# Designing a minibinder against Pseudomonas ATPase P

The target is ATPase P from Pseudomonas, and the sequence used here may cover only one domain of it. The site centres on the edge of a β-sheet, together with the helices and loops on either side. The binder is a minibinder of 80 residues.

Target sequence: MLAIDIPGVGSLRLKHLICDYNGTLAVDGRLIDGVARRLEILGRTLALHVVTGDPLGTAEAELAALDVNLLVLSDDDQAIFKEDYLRTLGMNGVVAIGNGSNDRHMLQKSALGIAVIGPEGASSIALGAADLVALDILSALDMLTHPQRIITSLRC

Starting binder sequence: GETKPYPVMDRNGNAEVLELTEEEAKEKLSSGSYIIFANAAKNPELAKALVKYLSSKDADEKIEAFDKMKEIRKEIREAQ

Here is the predicted structure of the unmutated complex.
């Protein structure tokens, strides 16, 4: 559990991380360098969940050494399925990370939404839905291991 | 083909383990009605622990089920 007190906003008690795979954690089907190590560290305090639209892609192999739940969604209604899963976990305990328009509901409705621009860019809808924007996935994951960065950005 | 214990979840959040071939899992995914947990299908005890995790409403039960999944994943990695 990761606890963050944000002056003027409130307290976060984060138990779960949901990340989109393609465009967020990975490019061309492969984890971006440095992602696996950060997920290993975060997995000590958070339950990790990775979302993909392709069960036969490289995600399972790339994540094999990590303690993550790999979710496979159909191509249809992904934003709704991501929100449904968020509700199953308990929205107030989840930090969500994504880059695409189909991440909009989980970014907006989670306790903390982080949009990642990254090498594939980001949807303006995702940027508008999130609480924070990171220039890359390593910076986004590092906010969770250095929560003062989150406090400084969100306090009001 | 060979069946595996796929954990699946429907639109209402109901989770269960289904014995499916890879082809059946693809067909179920294409129906647009399910989330499928691919990496938990490796081992029936892992699949069962994940369904317990998803179905538990109590925070302590969720933590216990998640820790059980970590133990099972470690055992799988060490056997390889």
């Amino acid at each position: 559990m990761l606890a963050i007190d944000i002056p003027g906003v409130g307290s976060l008690r984060l138990k779960h991380l949901i990340c989109d795979y393609n465009g967020t954690l990975a490019v061309d089907g492969r984890l971006i360098d440095g992602v696996a190590r950060r997920l290993e560290i975060l997995g000590r305090t958070l339950a990790l969940h990775v979302v993909t639209g392709d069960p036969l892609g490289t995600a399972e192999a790339e994540l094999a050494a990590l303690d993550v739940n790999l979710l496979v969604l159909s191509d249809d209604d992904q934003a709704i399925f991501k929100e449904d899963y968020l509700r199953t976990l308990g929205m107030n305990g989840v930090v969500a990370i994504g880059n695409g328009s189909n991440d909009r509901h989980m970014l907006q409705k989670s306790a903390l939404g982080i949009a990642v621009i990254g090498p594939e860019g980001a949807s303006s809808i995702a940027l508008g839905a999130a609480d924070l924007v990171a220039l890359d996935i390593l910076s986004a994951l590092d906010m969770l291991t250095h929560p003062q960065r989150i406090i400084t950005s969100l306090r009001c | 083909g060979e069946t595996k214990p796929y954990p699946v979840m429907d639109r209402n959040g109901n989770a269960e383990v289904l014995e499916l071939t890879e082809e059946e899992a693809k067909e179920k995914l294409s129906s647009g009605s399910y989330i499928i947990f691919a990496n938990a299908a490796k081992n029936p005890e892992l699949a069962k622990a994940l369904v317990k995790y998803l179905s538990s409403k109590d925070a302590d039960e969720k933590i216990e089920a998640f820790d059980k999944m970590k133990e099972i994943r470690k055992e799988i990695r060490e056997a390889q």

In the starting complex, the binder's third strand pairs with the target strand that runs from Asn69 to Leu73. Binder Ile35 and Phe37 rest on a largely hydrophobic patch formed by target Leu71, Leu73, Phe81 and Tyr85, and the binder's helices reach the surrounding surface.

All structures and binding changes described here are computed, not measured in the lab. Each trial makes one replacement in the binder and is compared with the parent, meaning the best design up to that point.

## The strand edge and its flanking residues

Trial 1, S30A, comes out ahead in the prediction and becomes the parent. Position 30 lies in the binder's first helix, and neither serine nor alanine keeps a steady contact with the target. The contacts therefore do not explain the gain, though alanine's greater preference for helices may help.

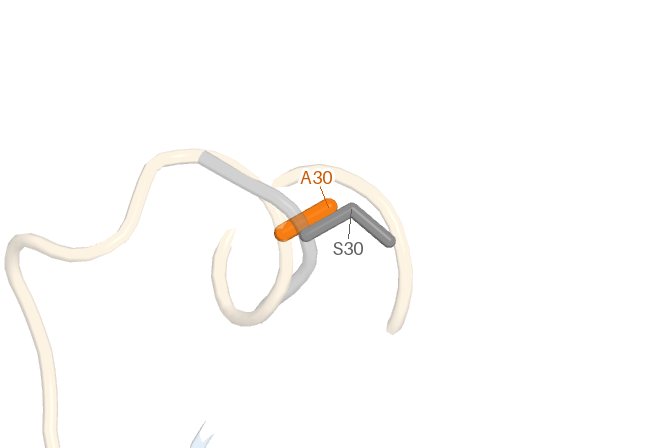
S30A has no target residue near enough to draw; in the close-ups, the old side chain is gray, the new one orange and the target blue. Only one of the repeated predictions is pictured each time, with dashes for its possible hydrogen bonds; the text counts only contacts that most of the models share.

With A38R in trial 2, computed binding goes down. Binder Ala38, in the loop just after the third strand, forms a backbone hydrogen bond with target Leu70. Arginine packs against target Glu60 but loses that bond, which suggests that the long side chain disturbs the end of the strand pairing.

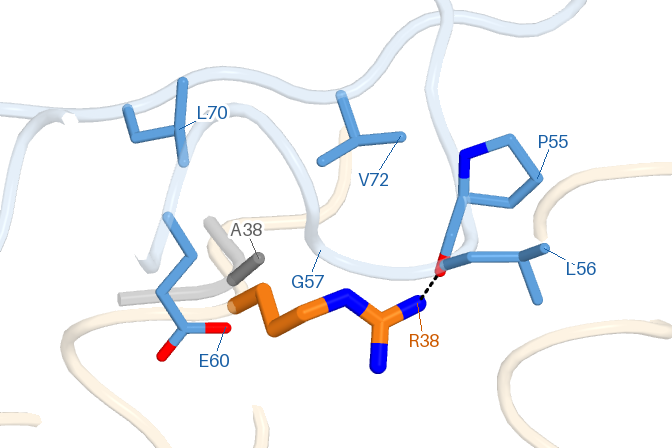
A38R with target Leu56, Glu60, Leu70 and Val72.

Trial 3, L29I, leaves predicted binding about the same, and the parent stays. Leu29, in the binder's first helix, lies against target Pro55, Val72, Leu73 and Ser74. Isoleucine keeps Val72 and Leu73 and exchanges the others for Leu56. This surface seems to accept either shape of hydrophobic side chain.

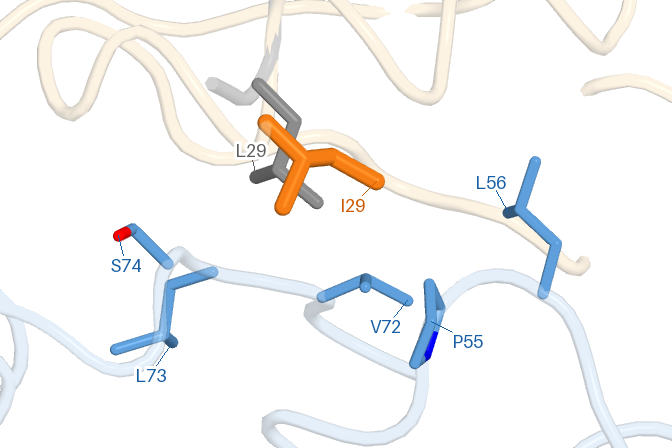
L29I with target Pro55, Leu56, Val72, Leu73 and Ser74.

The L50I design of trial 4 is expected to be a weaker binder. Leucine and isoleucine alike only graze target Asn69 from the binder's second helix. Elsewhere, binder Arg73 gains a salt bridge to target Asp67, while binder Leu29 and Asn39 lose some packing. Isoleucine branches close to the backbone and may subtly shift the binder's fold.

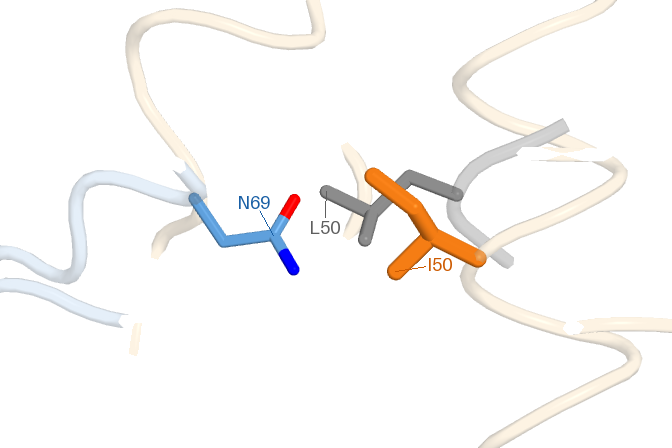
L50I beside target Asn69.

## The hydrophobic surface and nearby loops

In trial 5, M9R falls far behind in the prediction. Met9, on the binder's first strand, packs against target Tyr85 and Thr88. With arginine the complex has no reliable modelled arrangement, so new contacts cannot be described. A charge is probably a poor substitute for methionine's nonpolar cover, even with target Asp84 nearby.

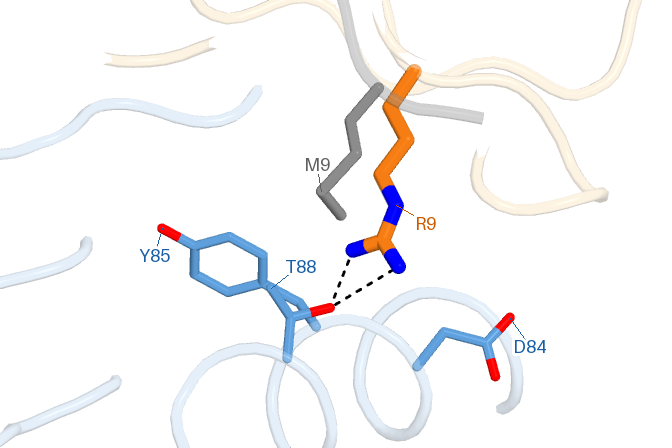
M9R with target Asp84, Tyr85 and Thr88.

Trial 6, L29K, is predicted to bind far more weakly, and its placement on the target is also uncertain. Lysine puts a charge where binder Leu29 covers target Pro55, Val72 and Leu73. Since isoleucine is tolerated here, the likely requirement is hydrophobic character more than an exact shape.

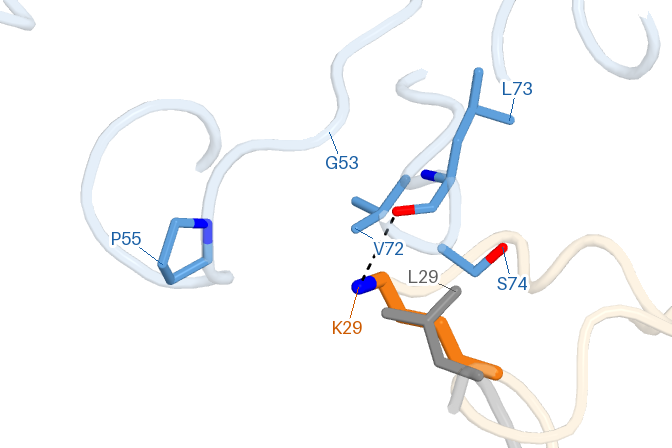
L29K with target Pro55, Val72, Leu73 and Ser74.

Computed binding hardly moves with S33D in trial 7, and the replacement is not kept. Serine and aspartate both just brush target Phe81 from the loop before the binder's third strand. The position appears peripheral enough to carry a negative charge at no evident cost.

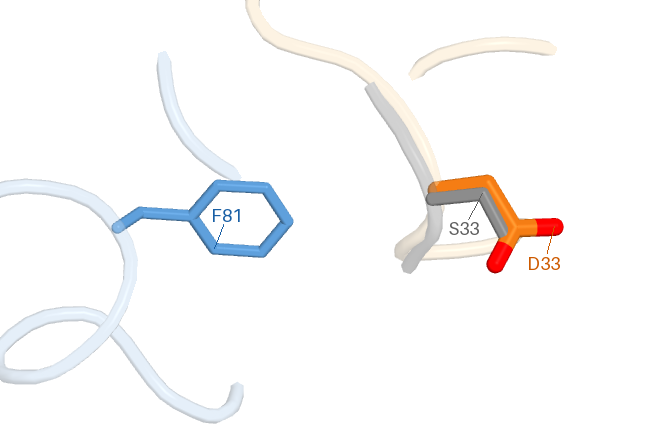
S33D beside target Phe81.

Trial 8, L50Y, comes out behind in the prediction. Tyrosine packs against target Asn69, which binder Leu50 scarcely reaches, so added contact is not enough. Both this ring and the earlier isoleucine do worse, hinting that leucine best fits the space available around the second helix.

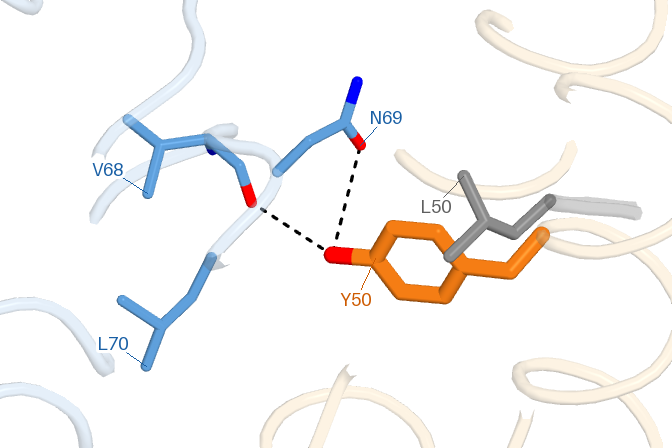
L50Y with target Val68, Asn69 and Leu70.

For G32H in trial 9, the prediction is weaker binding. Binder Gly32 sits in a loop, in marginal contact with target Ser74 and Phe81. Histidine packs against target Ser74 and Asp76, and binder Arg73 gains the salt bridge to target Asp67. However, binder Leu29, Asn39 and Tyr53 each lose some packing, so the larger residue may shift how the binder sits.

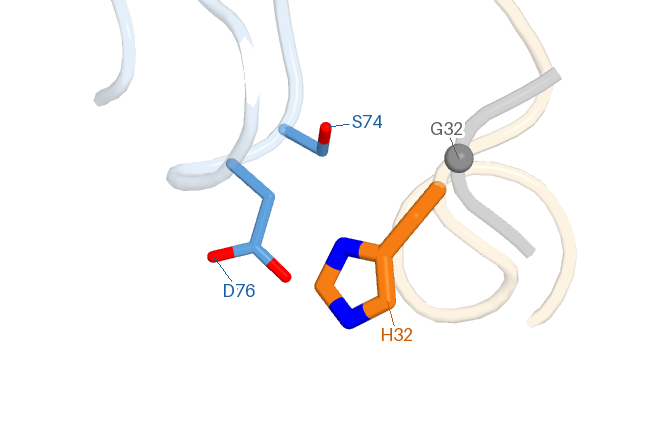
G32H with target Ser74 and Asp76.

Trial 10 introduces A41P, and computed binding drops. Neither residue at this binder loop position touches the target consistently. Neighbouring Lys42 gains a salt bridge with target Glu60, while binder Asn39 loses its packing on Glu60 and binder Tyr53 comes away from target His49. Proline's rigid backbone may reshape the loop unfavorably.

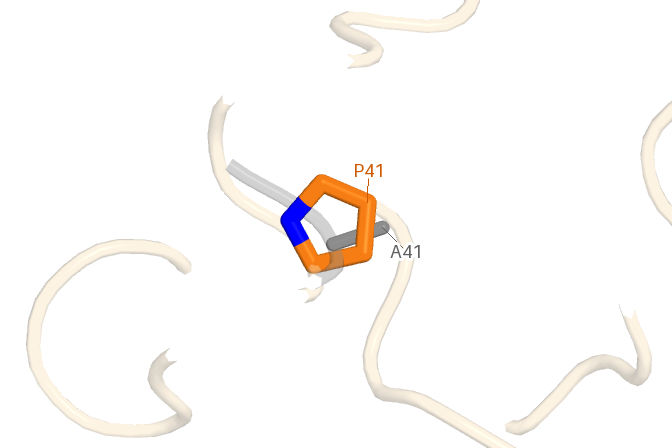
A41P, with no target residue close enough to be drawn.

## The polar contacts around the strand

R73L, in trial 11, is expected to be a far weaker binder, with no dependable position on the target. From the binder's third helix, Arg73 packs against target Asp67 and hydrogen-bonds to Asn69 and the backbone of Val68. Leucine's side chain can make no such bonds, and their loss probably removes an important anchor.

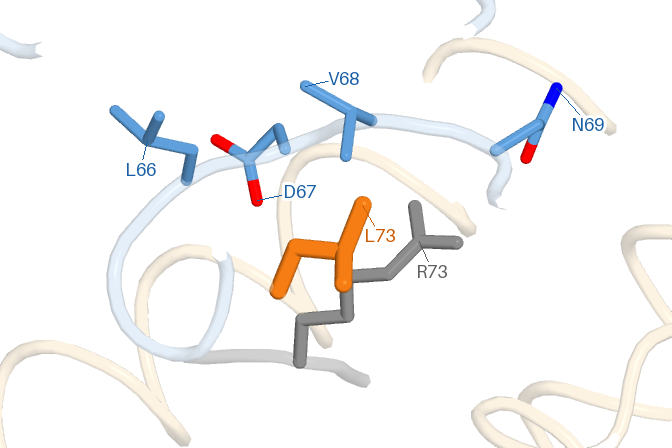
R73L, laid onto the parent's pose, with target Leu66, Asp67, Val68 and Asn69.

In trial 12, G32S is predicted to bind more weakly. Serine, like glycine, only skims target Ser74. Binder Tyr34 gains a backbone hydrogen bond to Ser74, and binder Arg73 a salt bridge to target Asp67. Against that, binder Leu29 leaves target Pro55, and binder Tyr53 loses its contacts with target His16 and His49. As small serine and large histidine both fall behind, the loop may need glycine's backbone freedom.

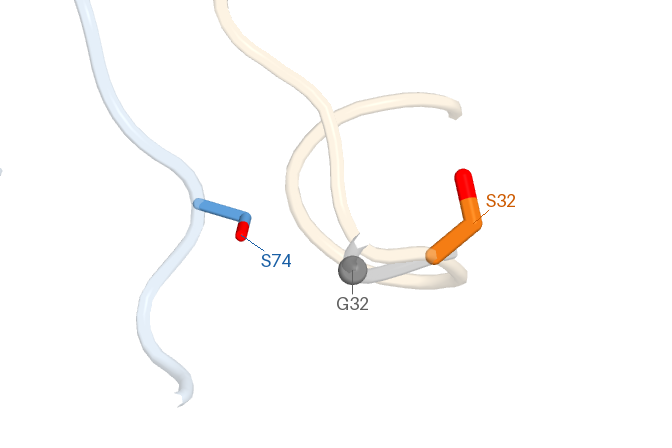
G32S beside target Ser74.

## The face of the second helix

With Y53F in trial 13, computed binding goes up by a large margin, and this design becomes the parent. Binder Tyr53 hydrogen-bonds to target His16 and packs against His49. Phenylalanine gives up the bond and packs against His16, His49 and Leu89, while binder Met9 and Arg77 lose some packing elsewhere. Only a hydroxyl is removed, so the pocket seems to prefer a plain aromatic ring, perhaps because the hydroxyl is costly to bury.

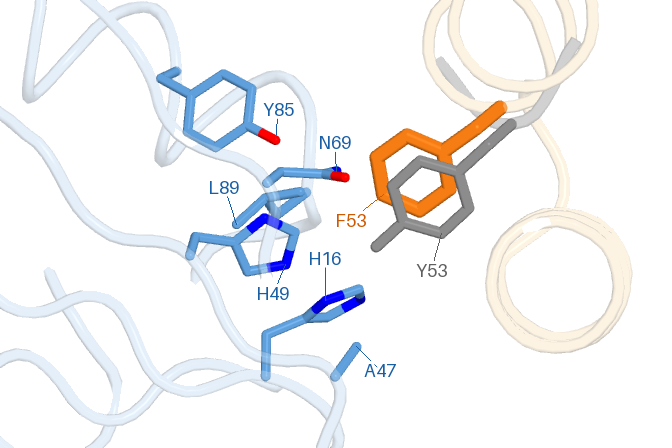
Y53F with target His16, Ala47, His49, Asn69, Tyr85 and Leu89.

Trial 14, L54V, is predicted to bind more tightly and is carried forward with S30A/Y53F. Binder Leu54 packs against target Tyr85, whereas the shorter valine makes only glancing contact with Thr88. Meanwhile binder Met9 regains its packing on Tyr85. The smaller side chain may leave room for methionine to settle against the ring.

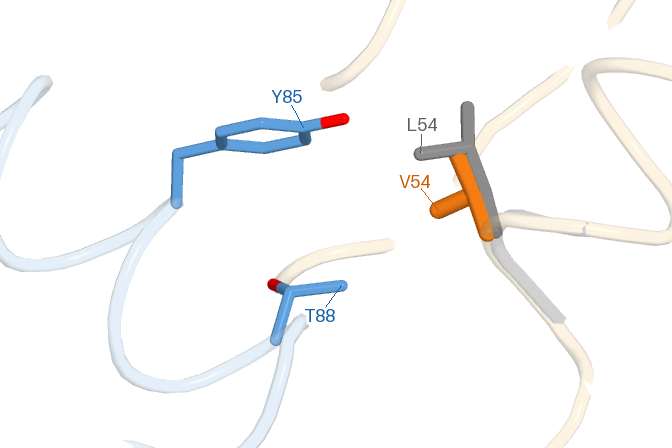
L54V with target Tyr85 and Thr88.

## The rim of the site

Trial 15, R77L, comes out level in the prediction, so the parent is unchanged. Arg77, in the binder's third helix, forms a salt bridge with target Asp67, whereas leucine packs along Ala65, Leu66 and Asp67. Binder Lys70 and Arg73 now form salt bridges to Asp67, which may compensate. Smaller shifts in packing around binder Met9, Phe53 and Val54 go both ways.

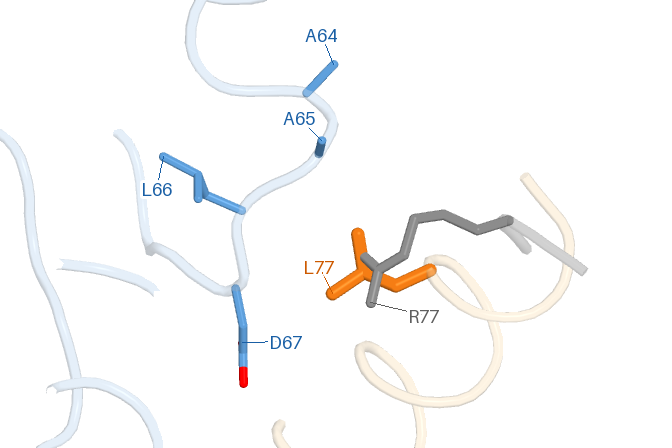
R77L with target Ala64, Ala65, Leu66 and Asp67.

Computed binding falls sharply with K70M in trial 16. Lys70, on the same binder helix, hydrogen-bonds to the backbone of target Gly43 and packs against Asp67. Methionine loses the bond and hardly reaches Asp67. Binder Phe53 also loses its packing on target His49, and binder Lys62 its bond to the backbone of target Thr88. The lysine's charged tip likely helps hold this side of the binder in place.

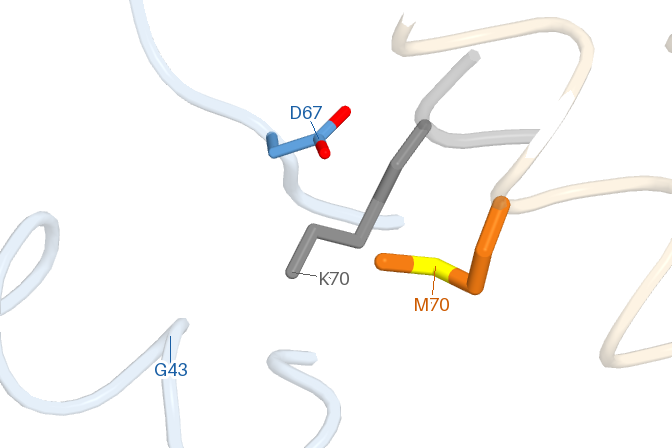
K70M with target Gly43 and Asp67.

In trial 17, E22K comes out far behind in the prediction. Glu22, in the binder's first helix, lightly touches target Leu56 and Gly57, while lysine packs on Leu56 and hydrogen-bonds to its backbone. New contacts appear elsewhere, including a salt bridge from binder Arg11 to target Asp77, but binder Tyr6, Met9 and Ala38 lose packing on target Leu56, Tyr85 and Glu60, respectively. These exchanges do not clearly account for so large a drop.

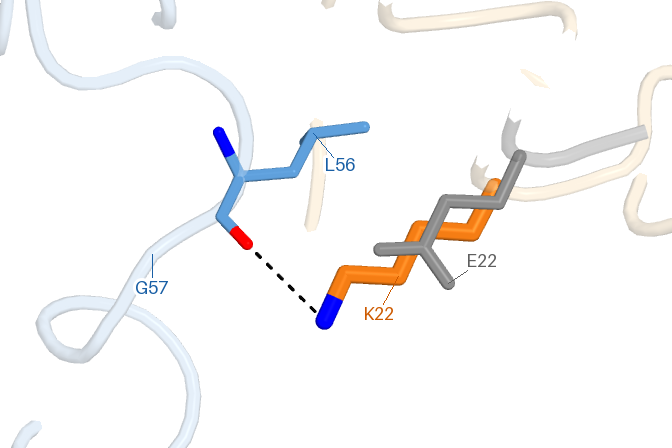
E22K with target Leu56 and Gly57.

## The complete interface

The best design overall is S30A/Y53F/L54V, from trial 14. It is predicted to bind far more tightly than the starting design, and its interface is modelled with confidence.

Final binder sequence: GETKPYPVMDRNGNAEVLELTEEEAKEKLASGSYIIFANAAKNPELAKALVKFVSSKDADEKIEAFDKMKEIRKEIREAQ

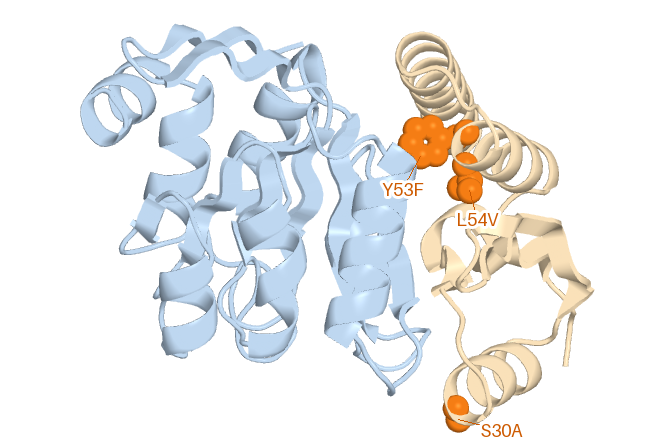
The whole final complex, with the target pale blue, the binder pale orange and the side chains that differ from the start as orange spheres.

The predictions favor a binder that pairs its backbone with the target's strand edge, with binder Tyr34, Ile36 and Ala38 bonding to target Ser74, Val72 and Leu70. Binder Ile35 and Phe37 cover the adjacent hydrophobic patch, although neither is varied here. Around them, the favored binder residues are leucine or isoleucine at 29, methionine at 9 and the compact valine at 54. Phenylalanine at 53, against target His16, His49 and Leu89, brings the largest predicted gain.

On the polar side, the predictions favor keeping binder Lys70 and Arg73, which hydrogen-bond to the target near Asp67, while positions 33 and 77 tolerate the changes tried. Binder Ala30, Gly32, Ala41 and Leu50 are also preferred, possibly for their effect on the binder's shape. The changes to avoid, by these predictions, are a positive charge at 9, 22 or 29, a bulky residue such as arginine at 38, and nonpolar side chains at 70 or 73.